What a Greasy, Positively Charged Surface Asks of a Binder

How does a small protein hold on to a surface that is greasy in one place and positively charged in the next? That is the problem posed by our target, the DUF1842 domain-containing protein from Mycobacterium. The site offers helix residues with small or oily side chains, such as Leu11, Ala12, Val16 and Leu20. Close by lie the positive charges of Arg7, Arg19, Arg28, Lys30 and Arg31. A loop through Gly99, Met100 and Leu101 adds exposed backbone, which likes hydrogen-bonding partners, and Thr104 adds a small polar group. A binder must cover the oily parts without leaving polar groups unsatisfied, and must put its own charges where they are welcome.

All structures and outcomes here are computed, not measured: each change is judged by modelling the two proteins together and rating the interface that the model proposes.

The target sequence: MASTPTRAINLAQHLVAVRLAIPDARGRIKRGQLDCIVPIQPTPASQTYSARMQYTHWTPPHVHIVEPTLALHPGATHLPHVYSGNELCLYFPGEWQHGMLLATTIVPWTAEWLLHYEIWLATGEWTGGGYHPTRADRASRFG

The binder is a minibinder of 82 residues, built from three helices with loops between and after them. It is the first parent sequence, the one against which changes are compared until another replaces it. The model does not settle on a trustworthy placement for it, so its contacts cannot yet be read.

The starting binder sequence: MMSREEMIERASEKFLVLLKYAAGEIDDVDDGEREVAAEFTEELPDVSNMSEEELRRLARQIAEELVDEEFREAAARQRRAA

Folding the sequences together gives this model.
Amino acid sequence: MASTPTRAINLAQHLVAVRLAIPDARGRIKRGQLDCIVPIQPTPASQTYSARMQYTHWTPPHVHIVEPTLALHPGATHLPHVYSGNELCLYFPGEWQHGMLLATTIVPWTAEWLLHYEIWLATGEWTGGGYHPTRADRASRFG
Amino acid sequence: MMSREEMIERASEKFLVLLKYAAGEIDDVDDGEREVAAEFTEELPDVSNMSEEELRRLARQIAEELVDEEFREAAARQRRAA
């Protein structure tokens, strides 16, 4: 007889929850990895961004903006608030924990990051909170 | 904004497709749904002998639990306000 513990949110349930929030999101699960493309419009005046979310039960979620290629504020040499490879810095280490839903955390946090990115693109000033990873932190991100 | 009942209905429909595939009632799903069905049903009871009505009830039960958790977590997400 199988035990009946509090049910952990499996990758299929994560994907369905994301698609409830964003019906045009598309994803697949392969070898224990959820990989989905989520169209996000941070404000009604914003363009739509395609965010790629990658998640496993043993690694924290990773997000990249795959379309459009993100422009830089004039004079900037790199995006603010990203890890190596322009992975979005959406949370402090340990802030996301397995058991949280991607749909209620990573999705809205990505939209919030994009809002601050749009302000930064226009002004040069990052108006969001959050963690500012060092380049060394970026090199060690993969757990 | 979808209501709780609308979210449950939509999630139920998606879960029902996965359960029907796992029960052998359909086999016309895309490659992505095949792997999603395998992950989804890994810890569920054997569904191969369930009637369609039993599959619908199970799909709705799982959907209700997921949607209620989604609302509970959304209510807890206050850290980005302001």
């Amino acid at each position: 007889m199988a035990s009946t513990p509090t049910r952990a949110i499996n990758l299929a349930q994560h994907l369905v929850a994301v698609r409830l929030a964003i019906p045009d999101a598309r994803g697949r699960i392969k070898r224990g990895q959820l990989d989905c493309i989520v169209p996000i419009q941070p404000t009604p005046a914003s363009q739509t961004y395609s965010a790629r979310m990658q998640y496993t039960h043993w690694t924290p979620p990773h997000v990249h903006i795959v379309e459009p290629t993100l422009a830089l504020h004039p004079g900037a040499t790199h995006l603010p608030h990203v890890y190596s490879g322009n992975e979005l810095c959406l949370y402090f280490p340990g802030e996301w924990q397995h058991g949280m839903l991607l749909a209620t955390t990573i999705v809205p946090w990505t939209a919030e990051w994009l809002l601050h990115y749009e302000i930064w693109l226009a002004t040069g000033e990052w108006t969001g909170g959050g963690y500012h990873p060092t380049r060394a932190d970026r090199a060690s991100r993969f757990g | 904004m979808m209501s709780r009942e609308e979210m449950i209905e939509r999630a139920s429909e998606k879960f029902l497709v996965l359960l029907k595939y796992a029960a052998g009632e359909i086999d016309d799903v895309d490659d992505g749904e095949r792997e999603v069905a395998a992950e989804f049903t890994e810890e569920l009871p054997d569904v191969s002998n369930m009637s369609e009505e039993e599959l619908r009830r199970l799909a709705r039960q799982i959907a209700e639990e997921l949607v209620d958790e989604e609302f509970r977590e959304a209510a807890a997400r206050q850290r980005r306000a302001a």

Trial 1. What happens if the binder gains oily bulk at two places together, with V67I in helix 3 and R80I in the loop at the end of the chain? The first change adds a little size to a side chain that is already oily; the second swaps a positive charge for a branched oily group.

Result: the pair is predicted to impair binding, and the parent sequence stays. Neither the old residues nor the new ones have a dependable placement against the target, so the contacts don't explain the loss. Nor can it be assigned to one change, since the two are made together.

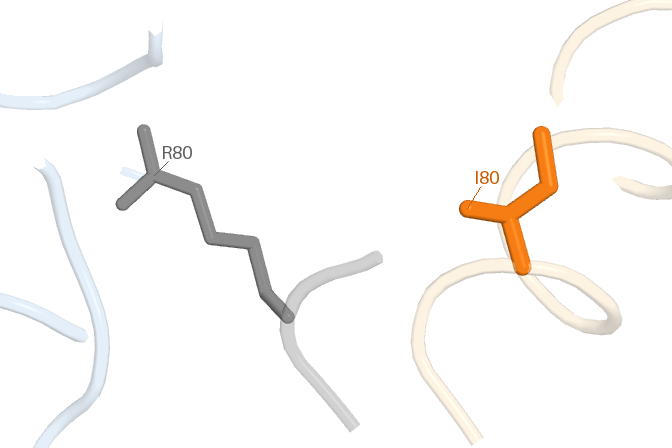
The R80I change, with the old side chain gray and the new one orange (target residues are blue where drawn), the old binder laid onto the new pose and no target residue close enough to appear. Throughout, dashed lines are the polar contacts of just the one model drawn; some don't hold up in repeat predictions, and the text doesn't count them.

Trial 2. Phe40 sits in helix 2 and is large, aromatic and oily. What does the interface make of F40Q, which puts a polar amide there instead?

Result: binding is predicted to be impaired, so Phe40 remains. There is no reliable placement before or after the change, and the contacts therefore offer no direct reason. A plausible inference is that a polar side chain suits this position less well than an oily one.

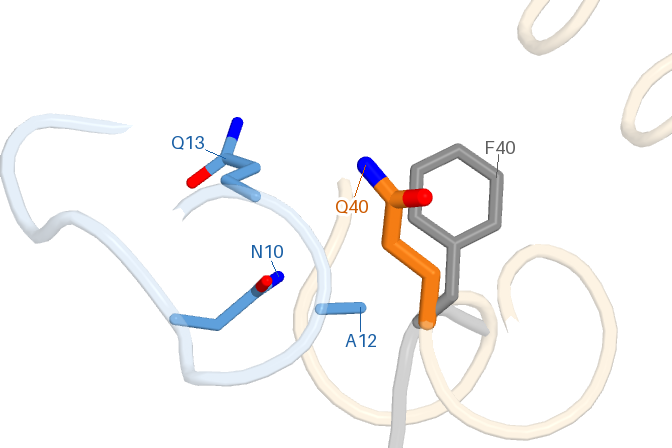
The F40Q change, with Asn10, Ala12 and Gln13 of the target.

Trial 3. Return to Arg80 in the end loop. Does it matter if R80M replaces the charge with a long, flexible, oily side chain?

Result: hardly at all, since binding is predicted to stay about the same and the parent sequence is kept. The model again gives no dependable contacts for either residue. The most we can say is that the positive charge shows no clear value here.

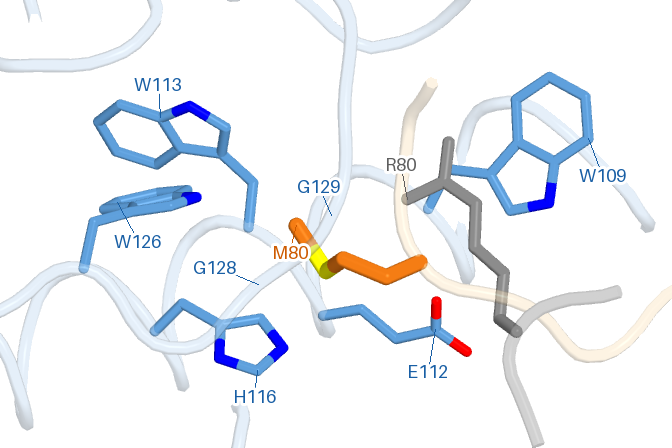
The R80M change, with Trp109, Glu112, Trp113, His116, Trp126, Gly128 and Gly129 of the target.

Trial 4. Now take two helices at once. F15V trims an aromatic side chain in helix 1 to a small oily one, while E70Q removes a negative charge in helix 3 and keeps nearly the same shape. How does the pair fare?

Result: it is predicted to impair binding, and neither change is carried forward. With no trustworthy placement on either side of the comparison, the contacts are silent about the cause. Because the changes come together, the loss belongs to the pair and not to either one.

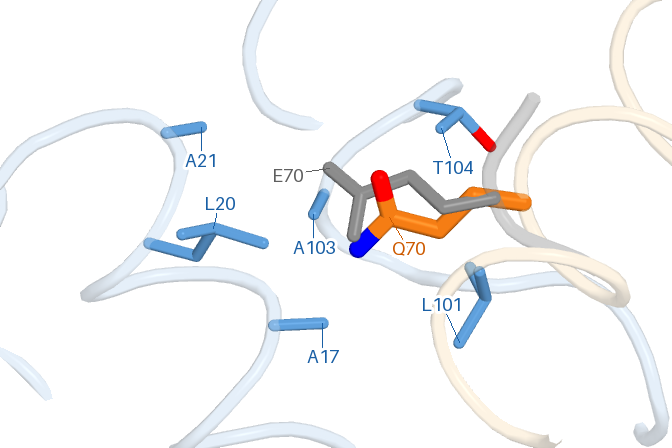
The E70Q change, with Ala17, Leu20, Ala21, Leu101, Ala103 and Thr104 of the target.

Trial 5. The same two regions of helix 2 and helix 3 can be altered in another way. What if F40L keeps position 40 oily but makes it smaller, while E70G strips position 70 of both its charge and its side chain?

Result: together they are predicted to improve binding, and both changes enter the parent sequence. The model now commits to a placement. Leu40 rests against the target's Ala12, and Gly70 lies at the edge of Leu101 and Thr104. Removing a charged side chain beside Leu101 may help, but the trial cannot divide the credit between the two changes.

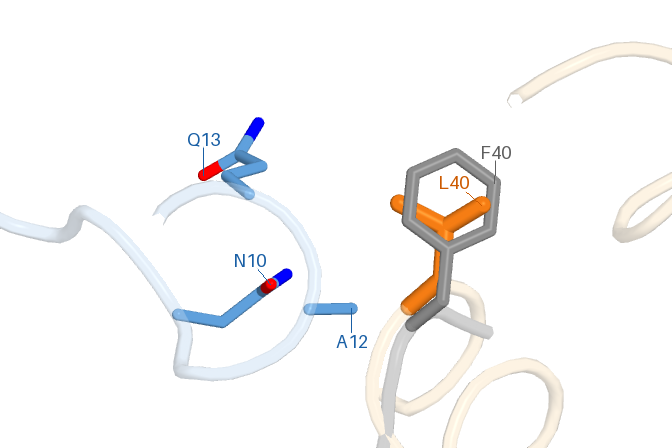
The F40L change, with Asn10, Ala12 and Gln13 of the target.

Trial 6. Glu39 is next door in helix 2, and its contacts can now be read. It lies against the target's Asn10, Leu11, Ala12 and Ile29, and its side chain hydrogen-bonds to the backbone of Leu11. What becomes of this with E39P?

Result: binding is predicted to be impaired by a large margin, and Glu39 stays. With proline the model loses its dependable placement, and the readable contacts go with it. The likely reason is that proline removes the hydrogen-bonding side chain and also fits poorly within a helix.

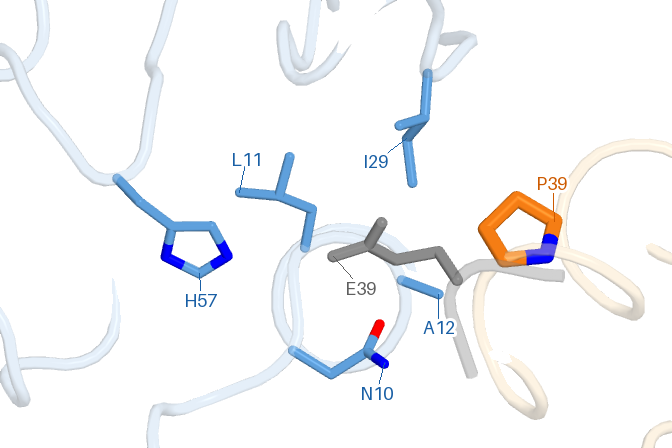
The E39P change, with Asn10, Leu11, Ala12, Ile29 and His57 of the target.

Trial 7. Glu73 in helix 3 lies against Met100 and Leu101 of the target, with hydrogen bonds to the backbone of Leu101 and to Thr104. What does E73Q do, given that it keeps the size almost constant but replaces the negative charge with a neutral amide?

Result: a large gain, for binding is predicted to improve strongly, and Gln73 joins the parent sequence. The old hydrogen bonds remain, a new one reaches the backbone of Gly99, and the side chain now also rests against Thr104. The inference is that a neutral polar group suits this uncharged stretch better than an acid. Elsewhere, the binder's Leu66 gains contact with Val16 while Lys14 gives it up.

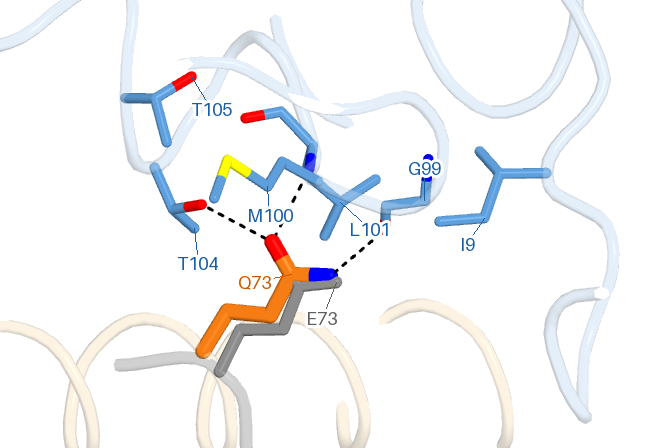
The E73Q change, with Ile9, Gly99, Met100, Leu101, Thr104 and Thr105 of the target.

Trial 8. Position 40 now holds leucine, resting on Ala12. Does L40F, which brings back the larger aromatic ring, make a difference in this new setting?

Result: binding is predicted to be about the same, so Leu40 is kept. Phe40 touches both Ala12 and Gln13, and its backbone hydrogen-bonds to Asn10, but the binder as a whole also shifts its placement. The extra contacts bring no clear gain, which suggests that either oily side chain can serve here.

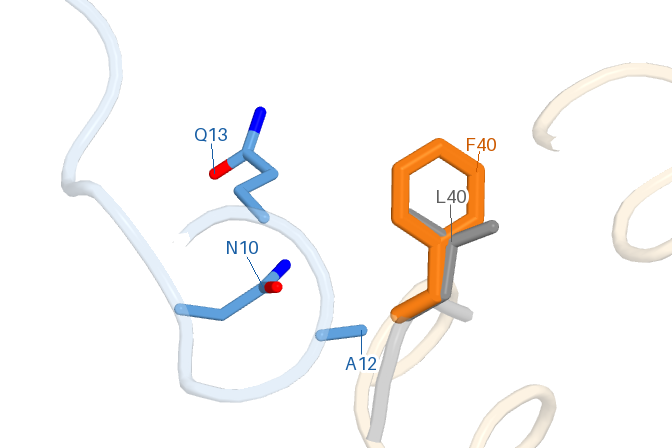
The L40F change, with Asn10, Ala12 and Gln13 of the target.

Trial 9. Gly32 stands in helix 2 and makes no lasting contact with the target. What if G32D gives it a short, negatively charged side chain?

Result: with aspartate, binding is predicted to improve, and the change is carried forward. Asp32 now lies against the target's Arg28, where glycine had nothing to offer. Opposite charges attract, so an acid near this arginine is a reasonable explanation for the gain.

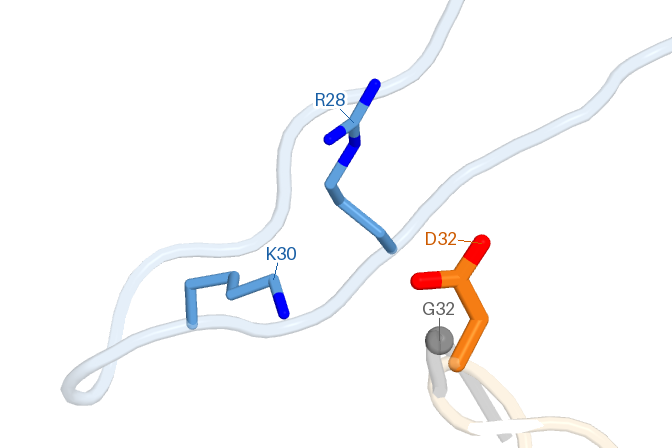
The G32D change, with Arg28 and Lys30 of the target.

Trial 10. Glu35 in helix 2 lies against Ile29, and Ala74 in helix 3 only grazes Thr104. What follows from E35D, which shortens the acid, made together with A74M, which lengthens an oily side chain?

Result: about the same binding is predicted, and the parent sequence is unchanged. Asp35 leaves Ile29 for Lys30, with which it forms a salt bridge, and Met74 makes fuller contact with Thr104. One possible reading is that the new charge pairing merely pays for the lost oily contact, though the pair of changes prevents a firm answer.

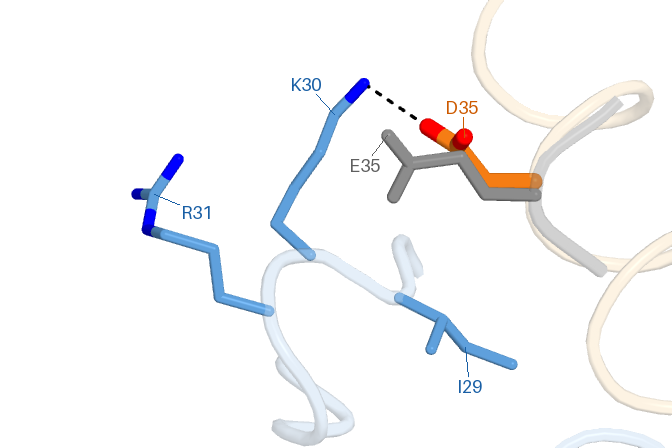
The E35D change, with Ile29, Lys30 and Arg31 of the target.

Trial 11. Gly70 also does little more than graze the target, at Leu101 and Thr104. Can G70Y and A74M, two larger side chains on helix 3, make use of that space?

Result: they fill it, yet binding is predicted to remain about the same, and neither is adopted. Tyr70 lies against Leu101, Ala103 and Thr104, Met74 lies against Thr104, and Arg80 gains contact with Glu95. In exchange, Phe15 loses Gln13, Leu66 loses Leu101, and Arg77 loses its hydrogen bond to the backbone of Thr104. The gains and losses plausibly offset each other.

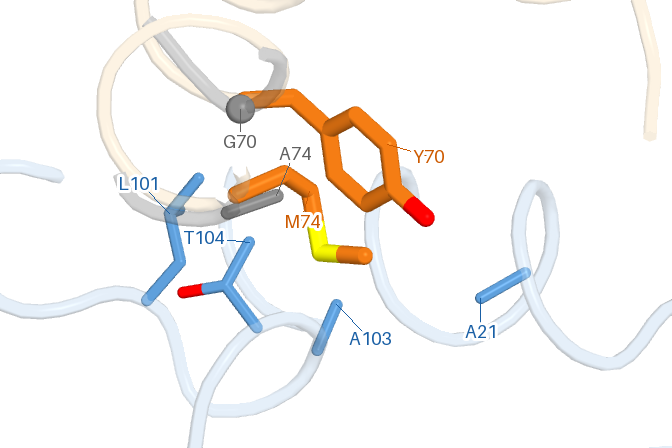
The G70Y and A74M changes, with Ala21, Leu101, Ala103 and Thr104 of the target.

Trial 12. Ile62 in helix 3 lies against the target's Gln13. Would I62M, oily too but longer and more flexible, hold that contact as well?

Result: not quite as well, although binding is predicted to be about the same and Ile62 stays. Met62 only skims Gln13, and Leu66 no longer touches Leu101. The model evidently tolerates this loosening without a clear penalty.

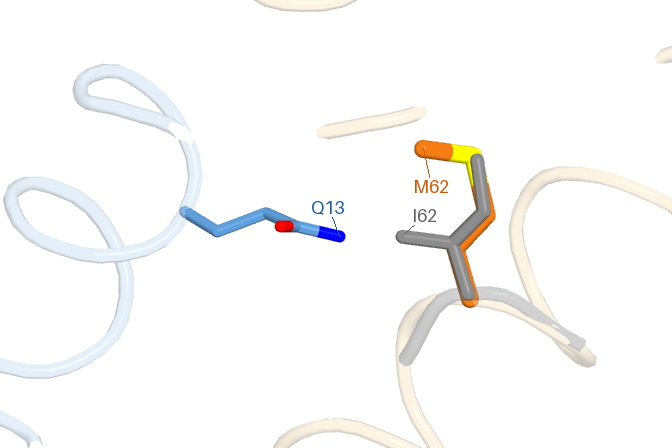
The I62M change, with Gln13 of the target.

Trial 13. What of residues that do not lastingly touch the target? S12A in helix 1 removes a small polar group, and E42K in helix 2 reverses a charge.

Result: the two together leave predicted binding about the same, and the parent sequence stands. Neither new side chain finds a steady partner on the target. Glu35 loses its contact with Ile29, a shift that the two changes do not directly explain.

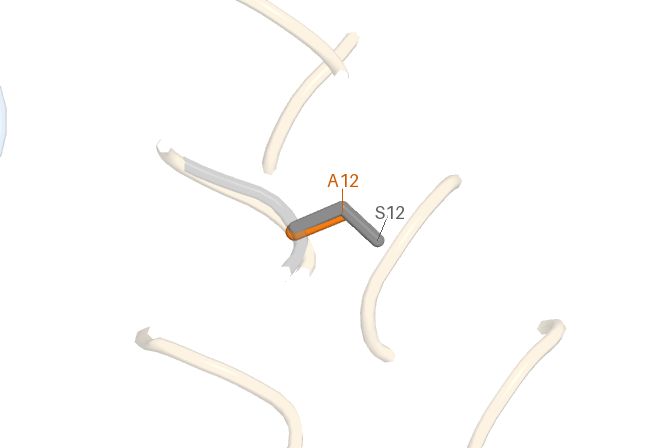
The S12A change, with no target residue close enough to be drawn.

Trial 14. Leu44 lies in the loop after helix 2 and only brushes the target's Arg7. Is a larger, aromatic side chain, L44F, a better neighbor?

Result: no, binding is predicted to be impaired, and Leu44 is retained. Phe44 makes no steady contact with the target, so even the slight touch on Arg7 is gone. That loss is small, and the contacts may not hold the full explanation.

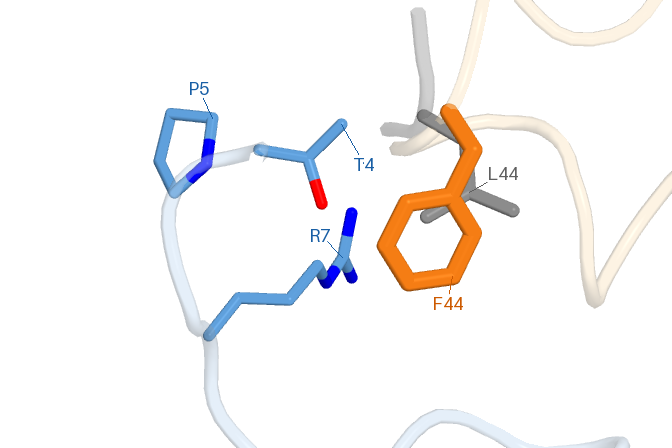
The L44F change, with Thr4, Pro5 and Arg7 of the target.

Trial 15. Arg80 now has faint contacts with Glu95 and Trp109 of the target. If R80A cuts the side chain back to almost nothing, are those contacts missed?

Result: apparently not, as binding is predicted to be about the same, and Arg80 remains in the parent sequence. Ala80 has no steady contact at all. The charge near Glu95 seems too loosely placed to count for much.

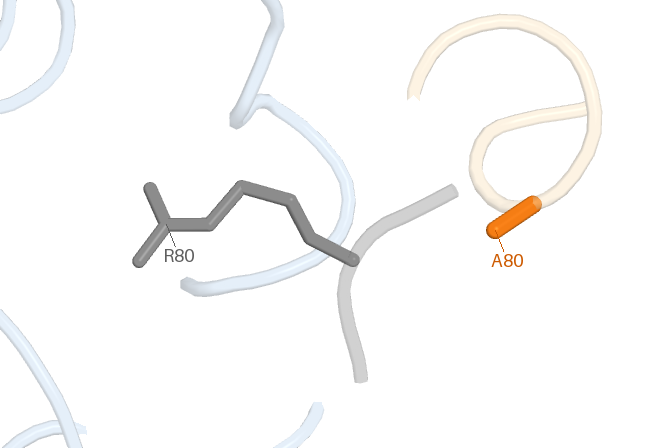
The R80A change, with the old binder laid onto the new pose and no target residue close enough to be drawn.

Trial 16. E42K has been seen alongside another change. What does this reversal of charge do alone, at a helix 2 position without a steady target contact?

Result: by itself it is predicted to leave binding about the same, and Glu42 is kept. Lys42 finds no steady partner either. Leu66 loses contact with Leu101, but no clear penalty follows.

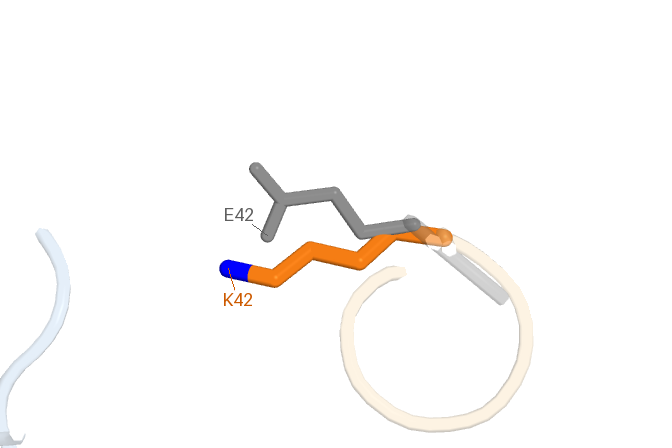
The E42K change, with no target residue close enough to be drawn.

Trial 17. Ala82 is the very end of the chain, in a loop and without steady contact. Can A82Q reach the target with a longer, polar side chain?

Result: it does not, and binding is predicted to be about the same, so the parent sequence is again unchanged. Gln82 makes no steady contact, which fits the lack of any clear effect.

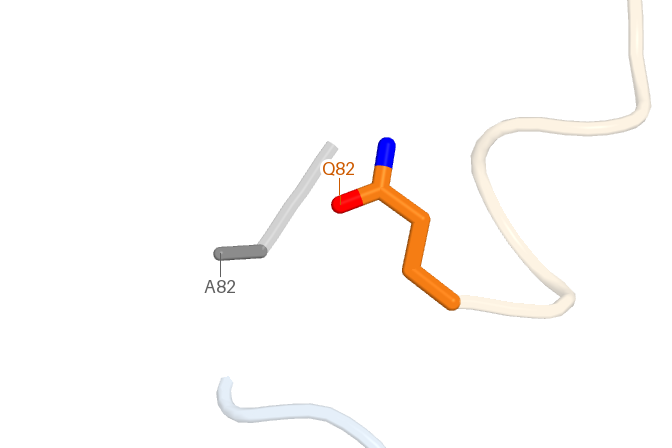
The A82Q change, with the old binder laid onto the new pose and no target residue close enough to be drawn.

The best design overall is therefore the parent sequence after trial 9, which carries F40L, E70G, E73Q and G32D. Its binding is predicted to be far better than that of the starting binder, and the model now places it with confidence.

The final binder sequence: MMSREEMIERASEKFLVLLKYAAGEIDDVDDDEREVAAELTEELPDVSNMSEEELRRLARQIAEELVDEGFRQAAARQRRAA

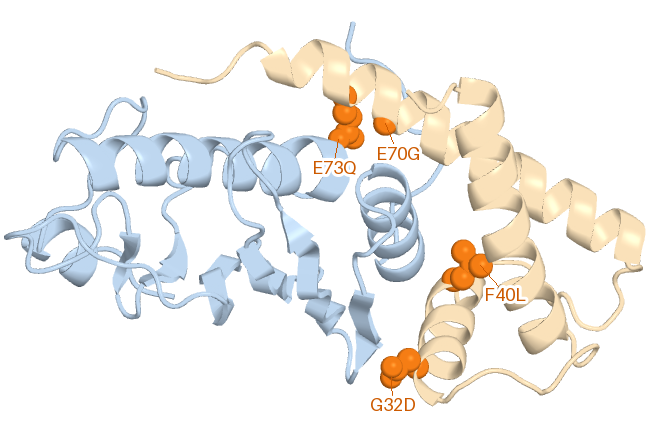
The whole final complex, with the target pale blue, the binder pale orange, and the side chains that differ from the start shown as orange spheres.

What, then, does this target want from a binder? The predictions favor an oily core facing the target's helix: Phe15, Val36, Leu40, Ile62 and Leu66 of the binder together cover Ala12, Gln13, Val16, Ala17, Ile29 and Leu101. At position 40 leucine and phenylalanine are predicted to serve about equally, while glutamine fares worse than phenylalanine in the starting binder.

Around that core, the predictions favor polar side chains matched to their neighbors. Position 39 wants a helix-friendly residue that can hydrogen-bond, as Glu39 does with the backbone of Leu11 and with His57. Position 73 wants a neutral amide: Gln73 reaches the backbone of Gly99 and Leu101 as well as Thr104. Arg77 also bonds to the backbone of Thr104, though no trial tests its replacement. Position 32 benefits from an acid beside Arg28. At position 35, an acid can lie against Ile29 or pair with Lys30, with no clear preference so far.

What should be avoided? Proline at position 39 is the plainest case, and an acid at position 73 is predicted to be much weaker than the amide. Phenylalanine at position 44 is also disfavored. Lys14 sits near Arg19 of the target, and like charges repel, so that spot deserves caution, though it is untested. At position 70 the evidence is mixed with other changes: glycine arrives in a pair that helps, and tyrosine in a pair that adds contacts without a clear gain. More contact, in other words, is not by itself predicted to mean better binding. Changes at the edge, at positions 42, 80 and 82, mostly matter little when made alone, so the predictions favor spending effort on the core and its polar rim.